# Mutating a minibinder against a DUF4252 protein

The target is a DUF4252 domain-containing protein from Bacteroidota.

Target sequence: MRLVSVIILIGFFATSQGQLYVLKDHRPDSNEHYQQLFDSLPEMCDSFYITFLKKDLGGMKKFVPQVKYLRATFDTMSIEYREDQVIYRQQMILRNLQKDYRKILKNSEKSKLKLKRIERGKTQYNFGKDDDNNRYCYVTVNCKRRKHQYELKYLAILLNGSWFVGDELNFKEIVK

Starting binder: MEELRRRWRRRLSAAVFYGSVSFDDVIAEVEAELAKATDPEERAILEAALRATKRSKRFFQSPFGRFLARAMLPPPQ

Computed backbone of the complex, before any changes:
Amino acid sequence: MRLVSVIILIGFFATSQGQLYVLKDHRPDSNEHYQQLFDSLPEMCDSFYITFLKKDLGGMKKFVPQVKYLRATFDTMSIEYREDQVIYRQQMILRNLQKDYRKILKNSEKSKLKLKRIERGKTQYNFGKDDDNNRYCYVTVNCKRRKHQYELKYLAILLNGSWFVGDELNFKEIVK
Amino acid sequence: MEELRRRWRRRLSAAVFYGSVSFDDVIAEVEAELAKATDPEERAILEAALRATKRSKRFFQSPFGRFLARAMLPPPQ
Repeated sequence: MRLVSVIILIGFFATSQGQLYVLKDHRPDSNEHYQQLFDSLPEMCDSFYITFLKKDLGGMKKFVPQVKYLRATFDTMSIEYREDQVIYRQQMILRNLQKDYRKILKNSEKSKLKLKRIERGKTQYNFGKDDDNNRYCYVTVNCKRRKHQYELKYLAILLNGSWFVGDELNFKEIVK
Repeated sequence: MEELRRRWRRRLSAAVFYGSVSFDDVIAEVEAELAKATDPEERAILEAALRATKRSKRFFQSPFGRFLARAMLPPPQ
């Protein structure tokens, strides 16, 4: 009984962490010291929401994966790469997130919406898992300002036990 | 035979990082070569390349994989 219980718990823990991409090749990365790692999705979402309200475009870098995670992913997938291709890909992940955020900031200014005054409501998590046991979550944060309702939405991914924000960031008014 | 392995790794890398070739293009190329190959070692390499390319196609179709691969990639030189 106890031996079987231990095996079941170990198996459950392993599958709940998603696919692990082993960091086999340790090379120094200039960005490693600034990466914040979030093992809790709600904590990551809370931190991201604060950054979103502050109009902190540079702060977005804390929420994207470092180059070492891309190396590990491509190594595991047996995908040949040059270091410059991986660095460029990581830069594009960050710049795409910043581009989405910049669009949101521009639209909020046009509509005279002061992001600081938005009231945060319920956060909804729509979890997914692919055929390679990679886990992700479509996050929806309900927000309001006076009589207007908004949704802040983005894709989060679980990579080596840590949650990152990477894609599909948008902020839209919900019109009835 | 190592040159053959390197050839298909480079073709897969091109599909991952550049828009000028698709995963389906690489799959068709490998299948065409496999149809002609009679040497067992060559066939094993081609079959492995085919499996790797199909696995990569599946991976990059998921939200997780698209996130890691999404971006405007520079054209190949």

Every structure and outcome here is a computational prediction, not a laboratory measurement.

## 1. Y18→F and A69→N

With Y18→F and A69→N, predicted affinity is about the same as for the starting binder, which remains the current lead. Loop residue 18 loses its hydroxyl and its hydrogen bond to target Q85, apparently at little cost. Position 69, in helix 4, only grazes target R89 either way.

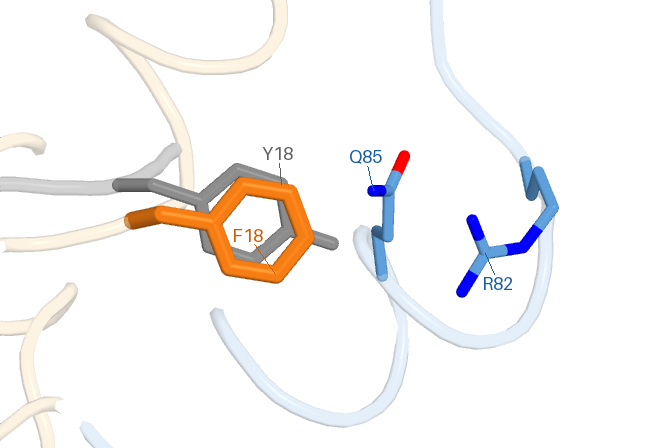
Y18→F near target R82 and Q85, with the old side chain gray, the new one orange and target residues blue. Here and below, any dashes link polar atoms that lie close in one sampled model; the discussion ignores those that don't recur across predictions.

## 2. R9→Y, F59→N and F64→Q

Computed binding goes down sharply with R9→Y, F59→N and F64→Q, and the mutant cannot be placed reliably. In the lead, R9 is peripheral, but F59 rests against target T73 and M77, and F64 against a patch including I157 and L159. Polar amides probably suit these greasy surfaces poorly, though no single mutation can be blamed.

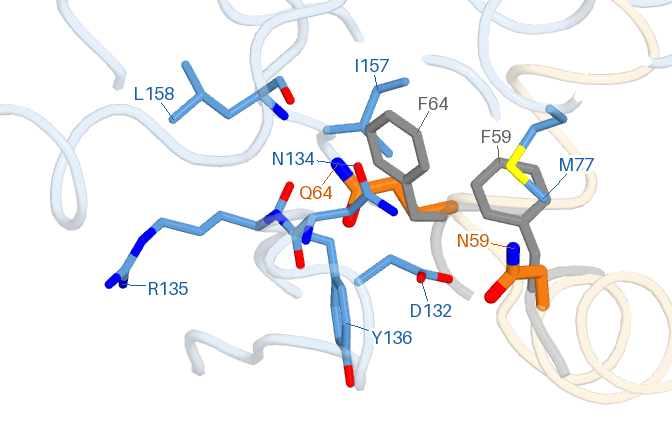
F64→Q and F59→N laid onto the lead's pose, near target M77, N134 and I157.

## 3. F17→Y, F64→M and L73→Y

Combining F17→Y, F64→M and L73→Y gives far lower predicted affinity, again without a trustworthy pose. The lead's F17, in helix 1, nestles among target F74, Y81, Q85 and R89, where an added hydroxyl may not fit. Losing the F64 ring or enlarging peripheral L73 could also contribute.

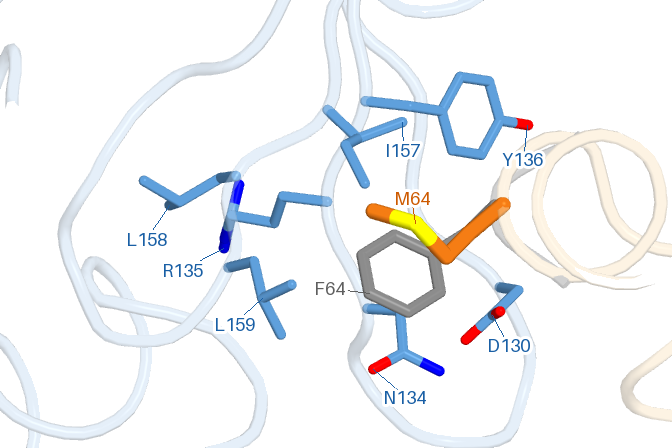
F64→M laid onto the lead's pose, near target N134, I157 and L159.

## 4. R10→Q and F67→W

Computed binding goes up with R10→Q and F67→W, making this mutant the current lead. In helix 4, W67 keeps phenylalanine's contacts with target P65, I93, I157 and G166, and extends to L159 and D167. It also hydrogen bonds to the G166 backbone, which an indole ring can do and a phenyl ring cannot. Position 10 still only brushes target E80, so tryptophan is the likelier cause.

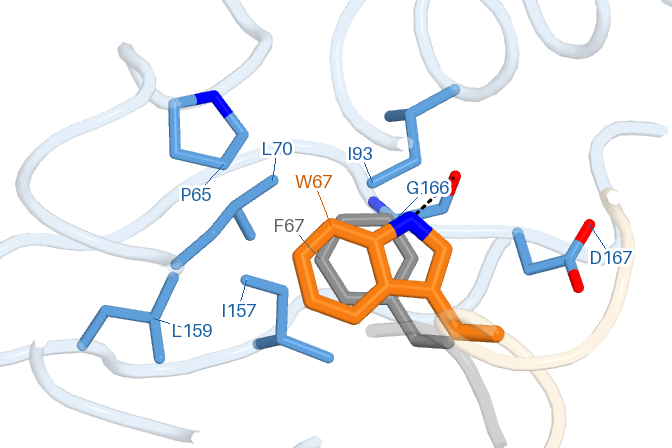
F67→W among target P65, I93, I157, L159, G166 and D167.

## 5. R58→Q and L68→M

R58→Q with L68→M lowers predicted affinity, and neither is kept. In helix 3, position 58 trades a salt bridge to target D131 for a neutral hydrogen bond. M68 newly reaches target L70 and F74, but binder A71 loses its backbone hydrogen bond to target R89. The added packing seems not to repay these polar losses.

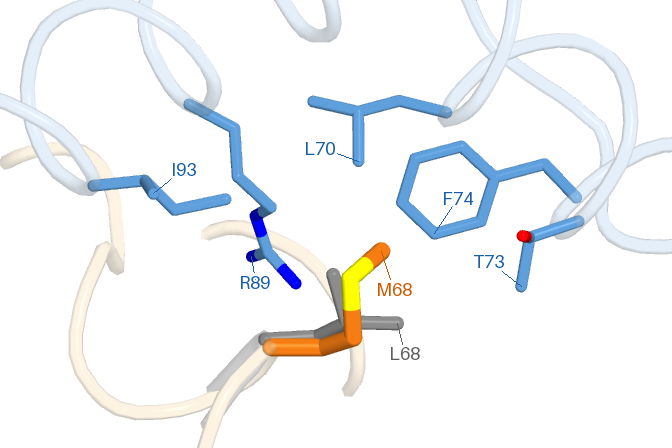
L68→M beside target L70, F74 and R89.

## 6. S56→T, F64→I and M72→A

Predicted affinity is higher with S56→T, F64→I and M72→A, so all three join the lead. I64 stays against target N134 and I157 while exchanging L159 for Y136, suggesting that a branched hydrophobe suits this patch. Position 56 remains marginal, and position 72 loses a backbone hydrogen bond to target Y88. Over in helix 1, R6 gains a salt bridge to target E80. The mutations' contributions cannot be separated.

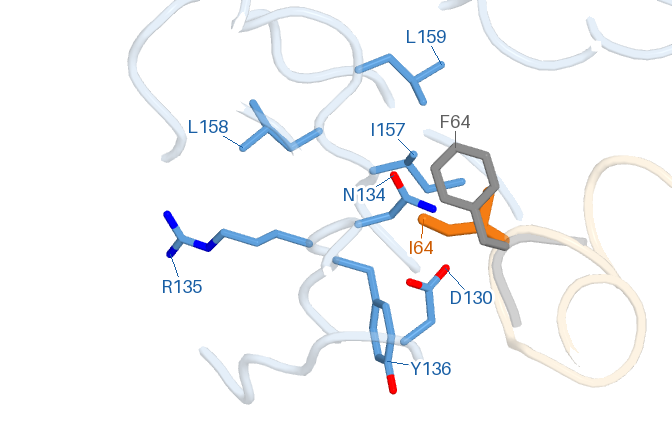
F64→I beside target N134, Y136, I157 and L159.

## 7. S62→T and W67→F

Pairing S62→T with W67→F sends computed binding down, and the lead stands. T62, in a loop, makes fuller contact with target D130, but F67 gives up target L159 and the hydrogen bond to G166. This supports a role for tryptophan, though again it does not change alone.

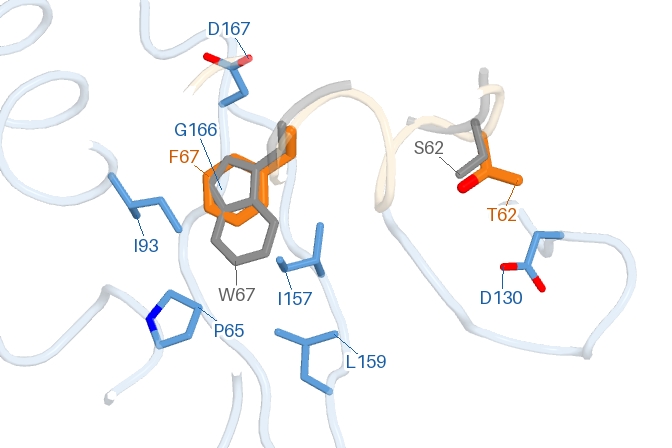
W67→F and S62→T with target D130, L159 and G166.

## 8. S13→G

S13→G alone raises predicted affinity and is carried forward. Serine's hydrogen bond to the target E80 backbone disappears, while binder R9 gains hydrogen bonds to the backbone of target I79 and E80. Removing the side chain plausibly lets helix 1 settle closer to this target loop, outweighing glycine's usual cost in a helix.

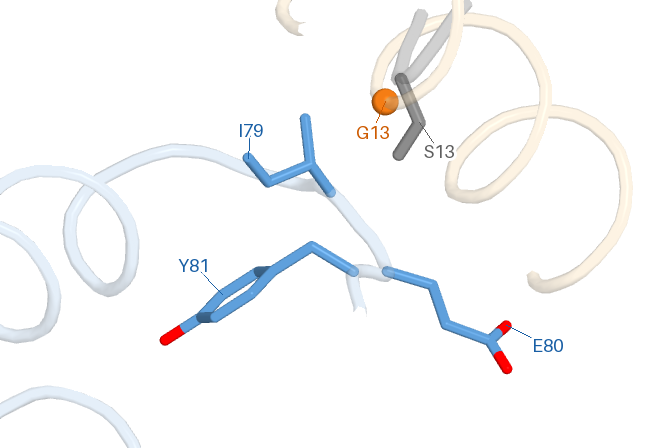
S13→G next to target I79, E80 and Y81.

## 9. R58→K and P63→W

The mutant with R58→K and P63→W has much lower predicted affinity and is dropped. Lysine fails to keep arginine's salt bridge to target D131, and binder R55 loses its bridge to D132. W63 meets the same target residues as proline, Y136, Y138 and L155, so its bulk finds no new partners and may disturb the start of helix 4.

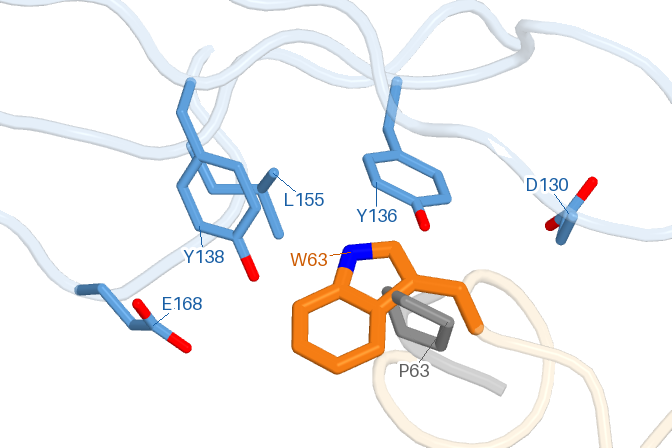
P63→W against target Y136, Y138 and L155.

## 10. R66→Y and W67→Q

After R66→Y and W67→Q, computed binding falls steeply, so the lead is unchanged. R66 has only glancing contacts to lose. Q67, however, retains just target D167 from tryptophan's broad footprint, and the binder shifts. Glutamine can donate a hydrogen bond but probably cannot fill this largely hydrophobic site.

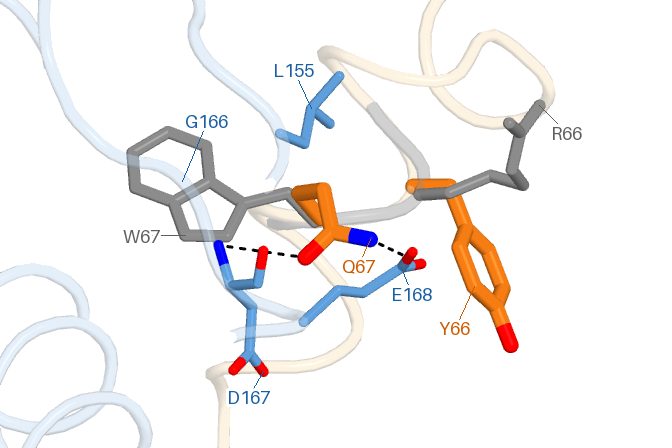
W67→Q and R66→Y near target G166, D167 and E168, with the lead laid onto the mutant's pose.

## 11. A71→L

Computed binding goes down with A71→L, and alanine stays. In helix 4, its methyl group tucks against target R89, M92 and I93, whereas leucine reaches only M92. Neighboring R70 also loses its backbone hydrogen bond to target N96. The space appears too tight for leucine.

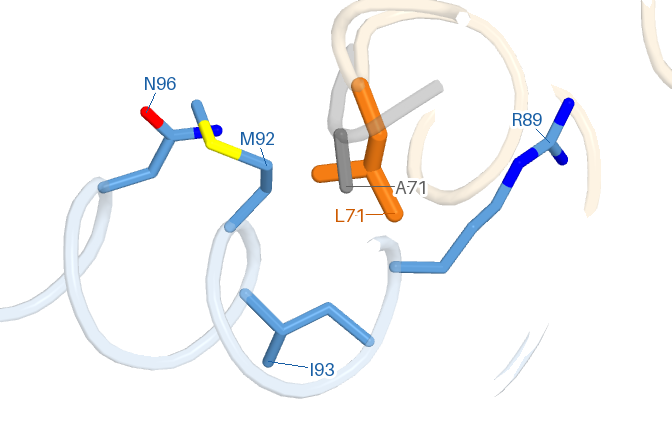
A71→L facing target R89, M92, I93 and N96.

## 12. Y18→L

Y18→L leaves predicted affinity essentially level and is not adopted. The hydrogen bond to target Q85 goes, and leucine finds no lasting partner. As the phenylalanine mutant suggests, that bond looks dispensable.

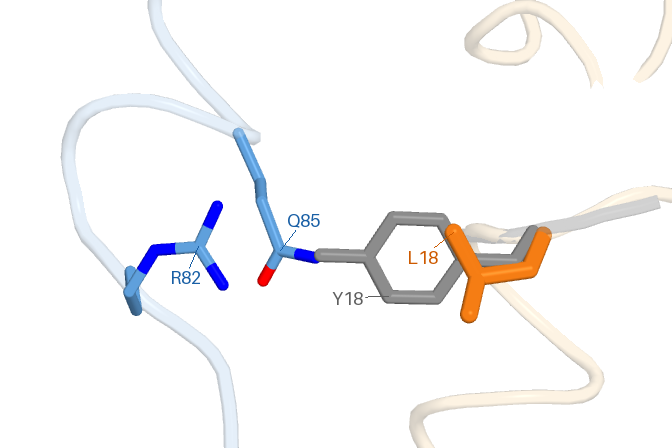
Y18→L near target R82 and Q85.

## 13. R6→K and Y18→Q

Computed binding holds roughly steady with R6→K and Y18→Q, so the lead remains. Position 6 loses its salt bridge to target E80, and Q18 merely skims target Q85. Neither original interaction seems essential.

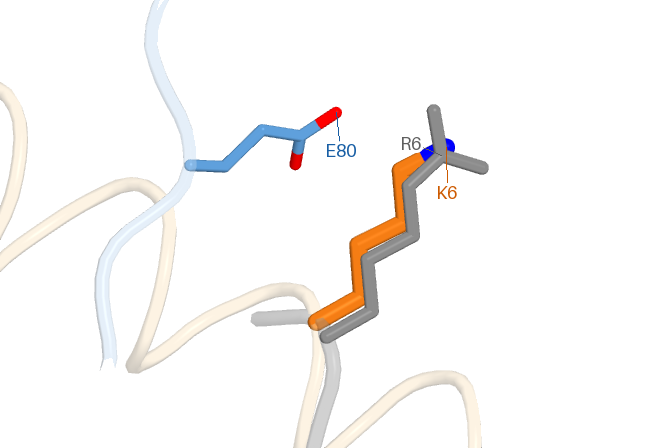
R6→K beside target E80.

## 14. Q10→A and F59→L

Predicted affinity is far lower with Q10→A and F59→L, and both are discarded. The lead's Q10 now hydrogen bonds to target E80, which alanine's side chain cannot do. Position 59 moves from target M77 to I79 as the binder repositions, and R9 loses contacts with target S78 and I79. Either mutation could be responsible, although both mutants lacking F59 fare badly.

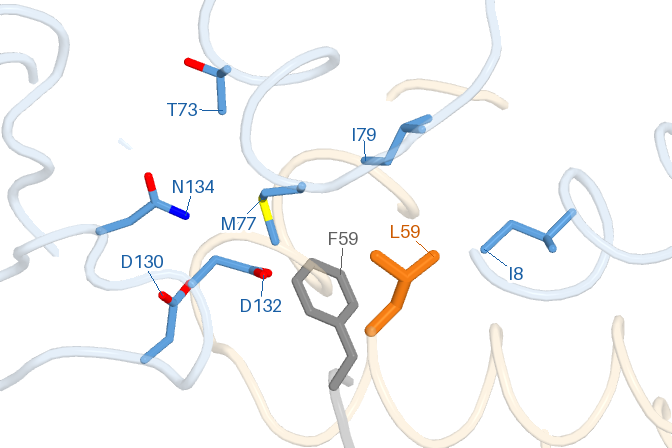
F59→L near target T73, M77 and I79.

## 15. R9→H and R70→E

R9→H and R70→E together bring computed binding down, and neither is retained. H9 preserves most of arginine's contacts, apart from the hydrogen bond to target I79. In helix 4, R70 forms salt bridges with target D100 and D167, while E70 puts a negative charge beside D167. That reversal is the likelier explanation.

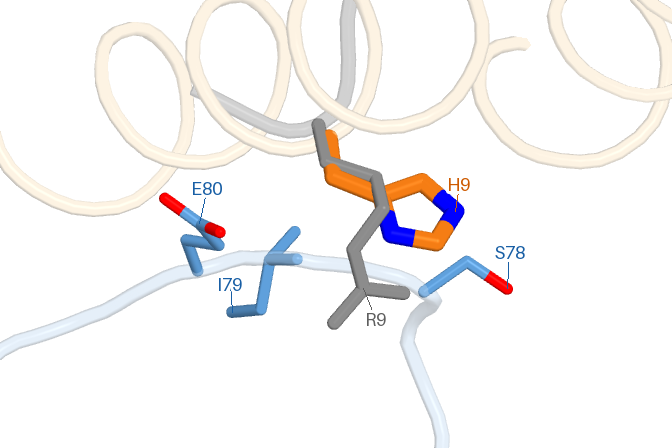
R9→H alongside target S78, I79 and E80.

## 16. L12→E and F17→L

With L12→E and F17→L, computed binding drops far below the lead's. Position 12 loses its hydrophobic contact with target I79, and the pose changes, leaving L17 against target F13, away from F74 and Y81. A charge beside a greasy surface and the loss of an aromatic ring could each dislodge helix 1.

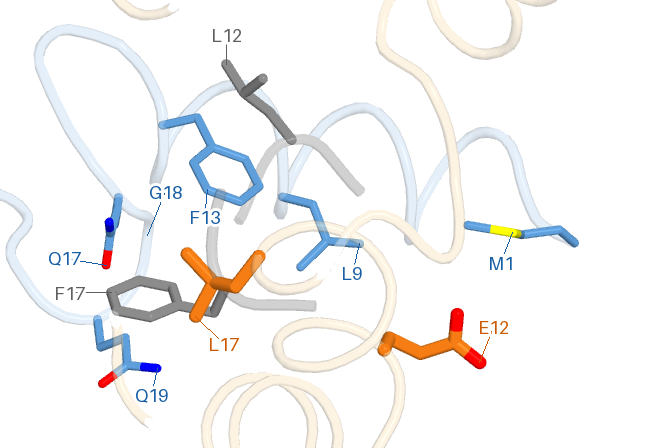
F17→L and L12→E near target L9, F13 and Q17, with the lead laid onto the mutant's pose.

## What the predictions favor

The best design is mutant 8, carrying R10→Q, S13→G, S56→T, F64→I, F67→W and M72→A. Its predicted affinity is far higher than the starting binder's, and its interface is modelled with confidence.

Final binder: MEELRRRWRQRLGAAVFYGSVSFDDVIAEVEAELAKATDPEERAILEAALRATKRTKRFFQSPIGRWLARAALPPPQ

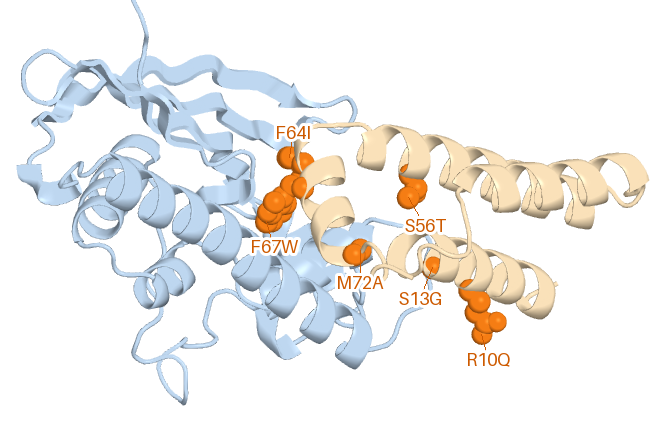
The final complex, with the target pale blue, the binder pale orange and mutated side chains as orange spheres.

On helix 4, the predictions favor tryptophan at 67, covering a hydrophobic site while bonding to the target G166 backbone. Around it they favor compact residues: proline at 63, isoleucine at 64 and alanine at 71. Arginines at 55, 58 and 70 complement the target's aspartates.

Against the target's stretch from F74 to Y81, they favor hydrophobic L12, V16, F17 and F59, with glycine at 13 and hydrogen bonds from R9 and Q10. Binder positions 6 and 18 tolerate the substitutions tried.

Of these preferences, only G13 and A71 are isolated by single mutations; the rest are inferred from combined mutations and contacts. The predictions argue against added bulk at 63 or 71, polar replacements for the hydrophobic anchors, loss of the rings at 17 or 59, and negative charge at 70.